# Fitting a nanobody to a heavy-metal-associated domain

How does a nanobody grip a small surface where acidic, basic and greasy side chains sit close together? Covering the greasy groups can be rewarding, but any charge buried along the way needs a partner to replace the water it loses. That was the problem posed by our target, an HMA domain-containing protein from Chloroflexota.

The target's sequence: MTRKTYIISDMHCSSCVMRLEALEDSLPGVQRVSASYQKQTLQVDFDEQTLSEEQFLAAVEQLGYHPQQK

The starting nanobody: QVQLVESGGGLVQAGGSLRLSCAASGFTLSVWRMEWYRQAPGKEREGLGYISADGHGTRYADSVKGRFTISRDNAKNTVYLQMNSLKPEDTAVYYCNVLRRPELVTLVFYWGQGTQVTVSA

Predicted structure:
């Protein structure tokens, strides 16, 4: 189980938080997704044997956000 | 084919109530988180809340918390938005939404066409 935190500078409303946190139910291998509008961050707990970091970041980009390494 | 159809909108007096329905077809609703949004004229689409796949988790935006309730009926493959104590500020087109993964690395948002809710003073 791996925890990563990313900066999402284009997150600007409650809709953004809901959309990003929906990845928790959409991607196998994800245990938890926590977005913070105030911090402009996205934190994910995932199983590297099921989901790669690259696959997770691609999903974030498909939602229309541009994650940056913290 | 995946489709979401909202219904139940209309004109209602301030203080009134409406229940919106979101009928899903082309997928089994009970295994997915379902979300409600609204968009007032000239404003960005606002997230209202969601209901988890198992129905135990709900979350609401502060603007509607205590007034709106999301529920699901798996037998009808339908999600509901119960809106109470309606205000003129609640006037908007209301949408339901699901995020699905039809292919390994492809995510797709499915939106309904929306249902209009108008709240008169």
């Amino acid at each position: 189980m791996t925890r990563k935190t990313y900066i999402i500078s284009d997150m600007h409303c409650s809709s953004c938080v809901m959309r990003l946190e929906a990845l928790e139910d959409s991607l196998p291998g994800v245990q938890r997704v926590s977005a913070s509008y105030q911090k402009q961050t996205l934190q994910v707990d995932f199983d590297e044997q099921t989901l790669s970091e690259e696959q997770f970041l691609a999903a974030v980009e498909q939602l229309g956000y541009h994650p940056q390494q913290k | 084919q995946v489709q979401l159809v909202e219904s139940g909108g209309g004109l209602v007096q301030a203080g009134g109530s409406l229940r919106l329905s979101c009928a899903a077809s082309g997928f089994t609703l009970s295994v997915w988180r379902m979300e409600w949004y609204r968009q007032a004229p000239g404003k960005e689409r606002e997230g209202l809340g969601y209901i988890s796949a198992d129905g135990h988790g709900t979350r609401y935006a502060d603007s509607v918390k205590g007034r709106f309730t999301i529920s699901r009926d798996n037998a009808k493959n339908t999600v509901y938005l119960q809106m109470n104590s309606l205000k003129p500020e609640d006037t908007a087109v209301y949408y339901c939404n699901v995020l699905r993964r039809p292919e390994l690395v492809t995510l797709v948002f499915y939106w309904g066409q929306g249902t209009q809710v108008t709240v008169s003073a």

All structures and binding changes here were computed, and none was measured at the bench. Numbering runs sequentially along each chain, without antibody conventions. Every replacement was made in the nanobody, and each mutant was compared with the template, the best design up to that point. The starting design could not be placed reliably on the target, so its contacts were unknown.

## 1. Thr106 and Phe109

We begin in CDR3, the third binding loop, with alanine in place of Thr106 and tryptophan in place of Phe109. In their presence, predicted binding appeared unaffected. Losing a hydroxyl and enlarging a ring left the pose uncertain, and neither was kept.

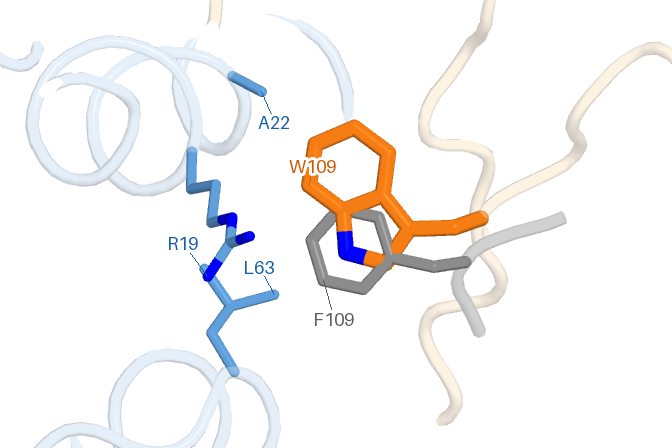
Tryptophan in place of Phe109 near target Arg19, Ala22 and Leu63, with the old side chain gray, the new one orange and target residues blue. The close-ups each come from a single predicted structure, whose polar contacts are dashed; the text counts only contacts that most of the models share.

## 2. Gly47 and Leu107

Let's talk about asparagine in place of framework Gly47, with valine in place of Leu107 in CDR3. The pair was predicted to hurt binding. With no dependable pose, either the added amide or the shortened hydrophobic side chain could have been responsible.

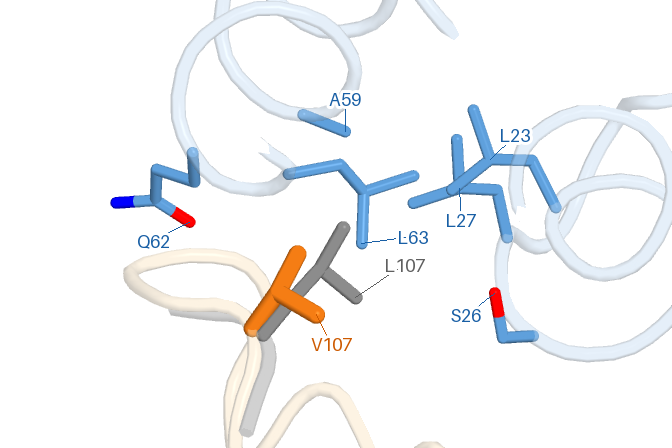
Valine in place of Leu107, with target Leu23, Ser26, Leu27, Ala59, Gln62 and Leu63.

## 3. Gly47 and Gly49

This mutant had threonine in place of Gly47 and glutamine in place of Gly49, both in the framework. Under these replacements, computed affinity moved downward. Glycine fits tight spaces and unusual backbone angles, so side chains may have been awkward here, though no trustworthy structure showed it.

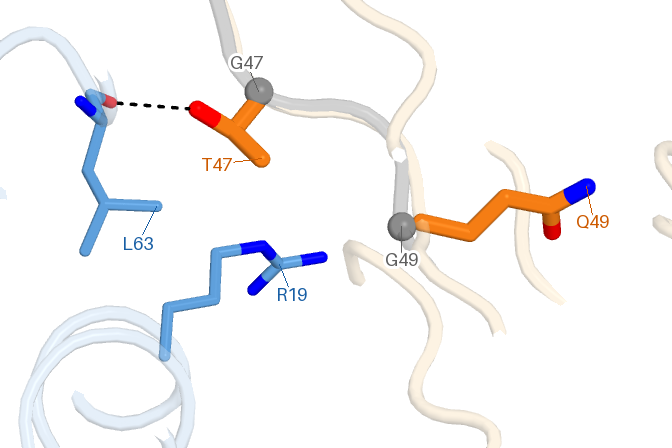
Threonine and glutamine in place of Gly47 and Gly49, with target Arg19 and Leu63 and the old binder laid onto the new pose.

## 4. Tyr50

In CDR2 came methionine in place of Tyr50. With this flexible chain replacing an aromatic ring, modelled binding appeared unchanged. The placement remained doubtful, and tyrosine stayed.

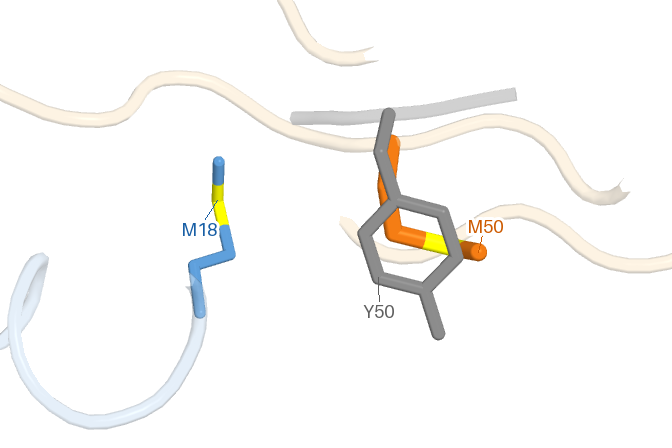
Methionine in place of Tyr50, beside target Met18.

## 5. Leu107 and Phe109

Consider glycine in place of Leu107 and leucine in place of Phe109. Together they were expected to weaken binding. Both removed hydrophobic bulk from CDR3, and glycine may also have loosened the loop, but the pose was too uncertain to tell.

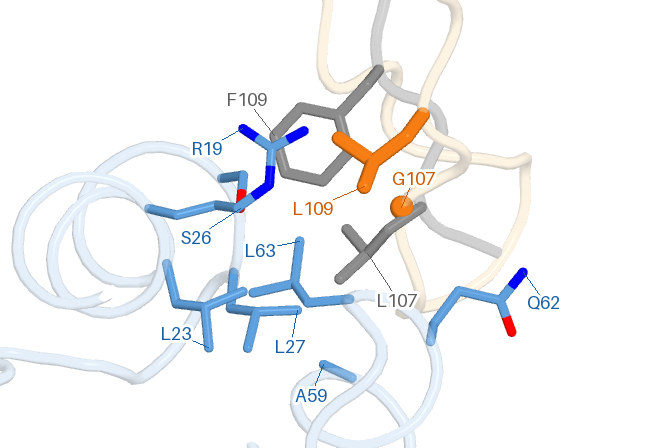
Glycine and leucine in place of Leu107 and Phe109, with target residues including Arg19, Ser26 and Leu63.

## 6. Leu99 and Phe109

Another CDR3 mutant combined isoleucine in place of Leu99 with leucine in place of Phe109. Predicted affinity did not move, and the pose stayed unresolved. Since leucine at 109 was tolerated here, suspicion for the previous loss fell on the glycine at 107.

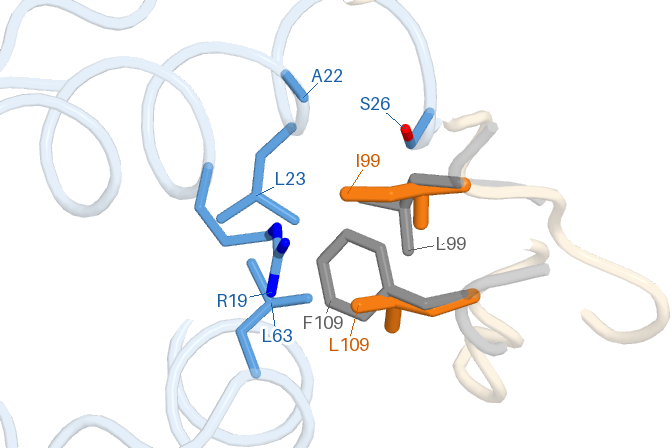
Isoleucine and leucine in place of Leu99 and Phe109, with target Arg19, Ala22, Leu23, Ser26 and Leu63.

## 7. Asn97 and Leu104

Next came aspartate in place of Asn97 and tyrosine in place of Leu104, both in CDR3. In their presence, computed binding appeared diminished. One added a negative charge and the other a large ring, and there were no reliable contacts to explain the loss.

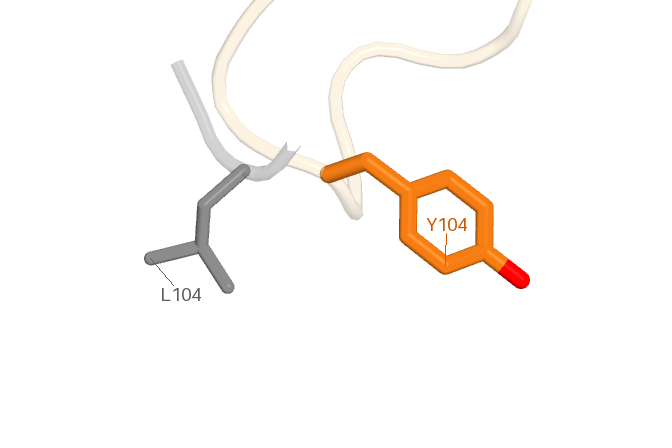
Tyrosine in place of Leu104, with the old binder laid onto the new pose and no target residue close enough to draw.

## 8. Leu107 and Phe109

Let's turn to tyrosine in place of both Leu107 and Phe109. This was predicted to hurt binding, again without a settled pose. Position 109 had already accepted larger and smaller residues, making the ring at 107 the likelier cause.

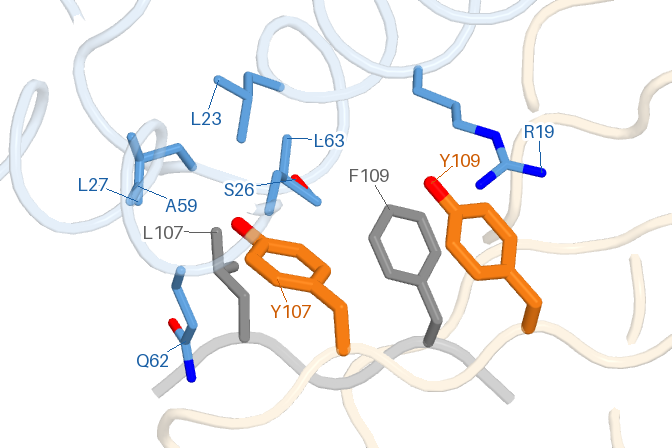
Tyrosines in place of Leu107 and Phe109, with target residues including Arg19, Ala59 and Gln62.

## 9. Thr106

Here CDR3 carried glutamine in place of Thr106. Under this replacement, modelled affinity held level. The longer polar side chain brought no clear docking arrangement and was not retained.

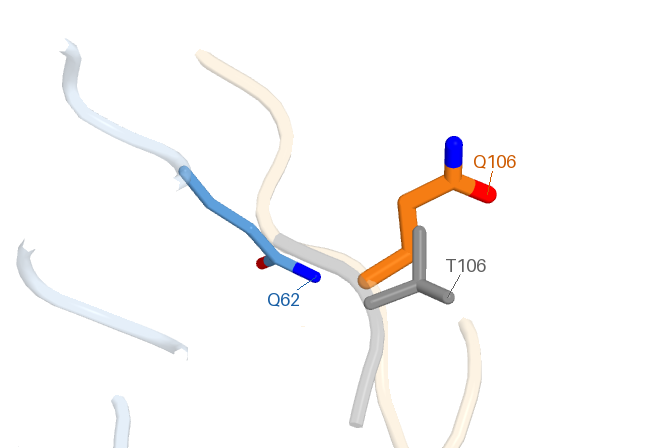
Glutamine in place of Thr106, beside target Gln62.

## 10. Gly47 and Leu107

This mutant paired glutamate in place of Gly47 with phenylalanine in place of Leu107. In their presence, predicted binding appeared weaker, and the pose was still undefined. Both positions had featured in earlier losses, so neither the charge nor the ring could be singled out.

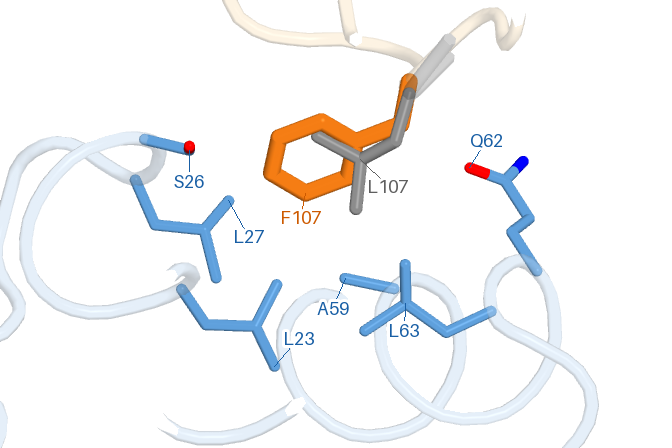
Phenylalanine in place of Leu107, with target Leu23, Ser26, Leu27, Ala59, Gln62 and Leu63.

## 11. Phe109

Let's talk about methionine in place of Phe109. It made no real difference to computed binding and left the placement in doubt. The aromatic ring seemed dispensable, at least in this template.

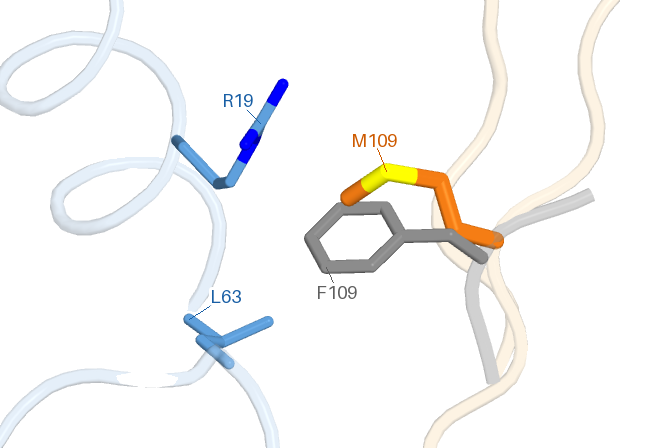
Methionine in place of Phe109, with target Arg19 and Leu63.

## 12. Phe109

The same position then received threonine in place of Phe109. Expected affinity again stayed about where it was. Even a small polar residue was tolerated, although without a firm pose this said little about its surroundings.

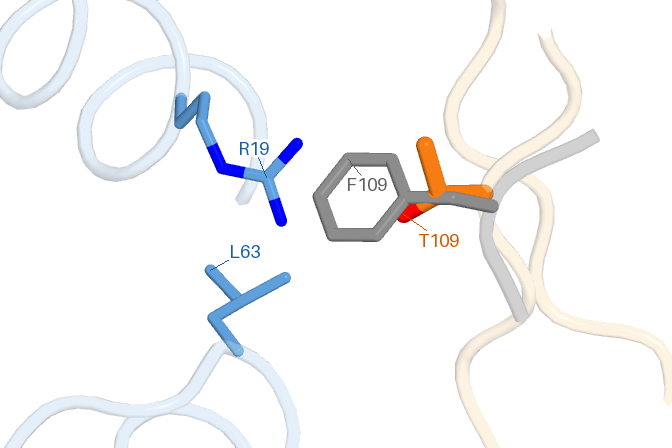
Threonine in place of Phe109, with target Arg19 and Leu63.

## 13. Gly47 and Val105

Then came isoleucine in place of Gly47, with glutamine in place of Val105 in CDR3. In their presence, modelled binding appeared reduced, and no contacts could be trusted. Polar, charged and now hydrophobic residues at 47 had all accompanied losses, hinting that the position preferred no side chain, though it was never changed alone.

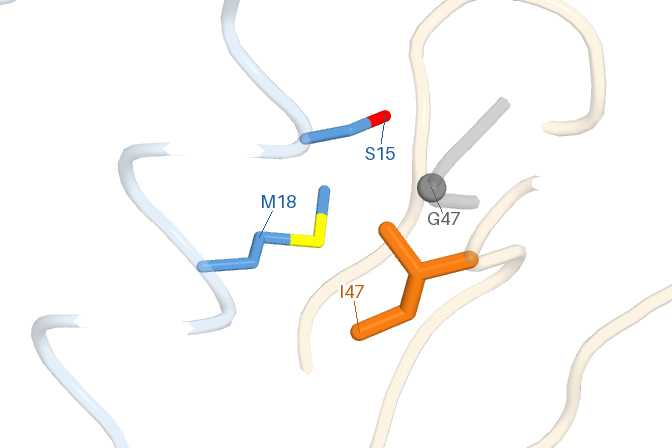
Isoleucine in place of Gly47, with target Ser15 and Met18.

## 14. Leu104

Consider threonine in place of Leu104. This smaller, more polar residue did not change predicted binding or resolve the pose. The starting design therefore remained the template.

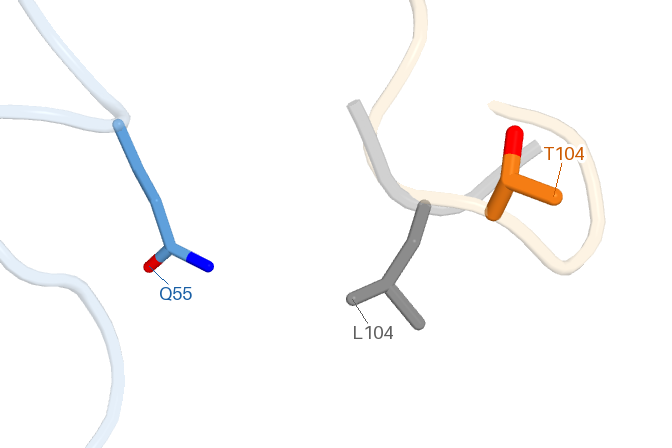
Threonine in place of Leu104, beside target Gln55.

## 15. Arg101 and Glu103

This CDR3 mutant had asparagine in place of Arg101 and glycine in place of Glu103, two charged residues whose contacts were unknown. Under these replacements, computed affinity moved upward, and the mutant became the template.

Now there was an interface to read. Asn101 lay against the target's Ser26 and hydrogen-bonded to its backbone, while Gly103 made no lasting contact. A short amide suits an exposed peptide group, and glycine may have helped the loop turn. Shedding two long charged side chains could also have mattered, so the credit belonged to the pair.

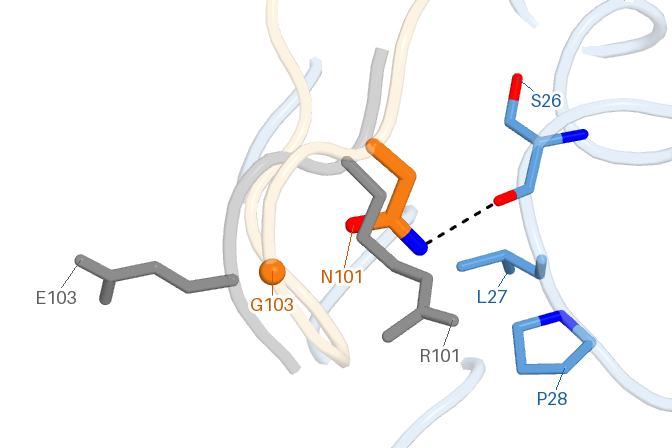
Asparagine and glycine in place of Arg101 and Glu103, with target Ser26, Leu27 and Pro28.

## 16. Ser52 and Phe109

Next were arginine in place of Ser52 in CDR2 and alanine in place of Phe109. In the template, Ser52 only grazed the target's Asp25, while Phe109 rested against the target's Arg19 and Leu63. In the presence of both replacements, predicted binding appeared greatly enhanced, and both were carried forward.

Arg52 formed salt bridges with the target's Glu24 and Asp25, whereas Ala109 had no consistent partner. Arginine's long reach and positive charge suited those neighboring acids and offered the most plausible explanation. Still, neither replacement was tested alone, and removing the ring might have let the nanobody settle differently.

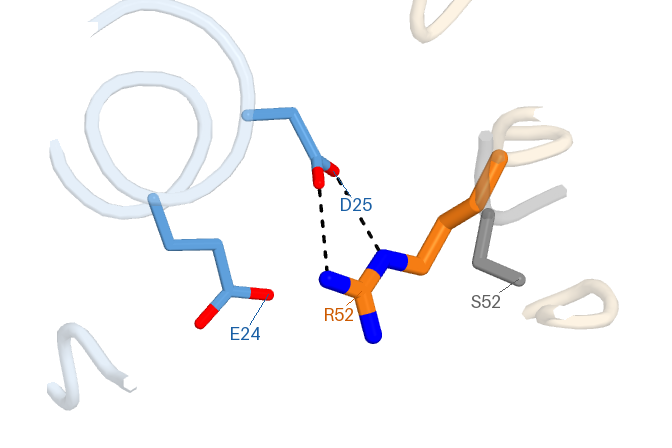
Arginine in place of Ser52, with target Glu24 and Asp25.

## 17. Val105

Let's talk about tyrosine in place of Val105, which leaned on the target's Gln55 and made a backbone hydrogen bond to its Gln62. The replacement was predicted to help binding, and it was kept.

Tyr105 still touched the target's Gln55, but also covered Pro28 and Leu51 and hydrogen-bonded to the backbone of Thr50. Its ring probably supplied hydrophobic reach that valine lacked, with a hydroxyl suited to the polar edge. Neighbors joined in: the nanobody's Leu104 met target Pro28, while its Asn101 and Leu107 picked up packing against target Ser26.

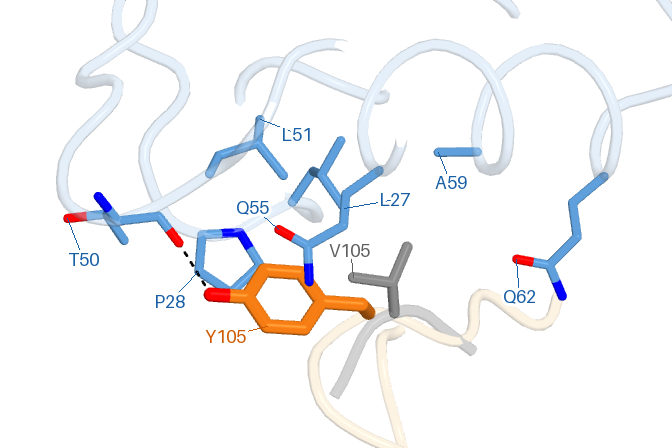
Tyrosine in place of Val105, with target residues including Pro28, Thr50, Leu51 and Gln55.

## What this target wants

That mutant was the best overall, carrying Arg52, Asn101, Gly103, Tyr105 and Ala109. Its predicted binding was far better than the starting design's, and its interface was modelled with confidence.

Its sequence: QVQLVESGGGLVQAGGSLRLSCAASGFTLSVWRMEWYRQAPGKEREGLGYIRADGHGTRYADSVKGRFTISRDNAKNTVYLQMNSLKPEDTAVYYCNVLRNPGLYTLVAYWGQGTQVTVSA

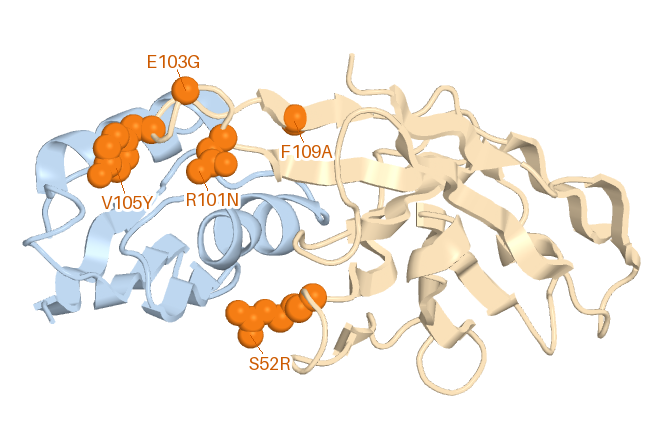
The final complex, with the target pale blue, the binder pale orange and side chains that differ from the start as orange spheres.

The predictions favored positive charge facing the target's acids, with nanobody Arg52 pairing with Glu24 and Asp25, and nanobody Arg33 also engaging Asp25. They favored close packing around the target's Ser26, supplied by the nanobody's Trp32, Leu99 and Leu107, along with a short amide at 101 to bond to its backbone. At 105, they favored a hydroxyl-tipped ring spanning the target's Pro28 and Leu51.

Inherited residues completed the modelled interface. The nanobody's Glu35, Tyr37 and Tyr50 covered target Met18, and its Glu44 reached target Cys13 and Ser14.

As for what to avoid, every mutant that replaced Gly47 or Leu107 had weaker predicted binding, although always alongside a second replacement. Leucine at 107 ultimately lay against the target's Ser26 and Ala59, so its shape may have mattered. Varying position 109 alone brought no predicted gain, and the best design needed no bulk there.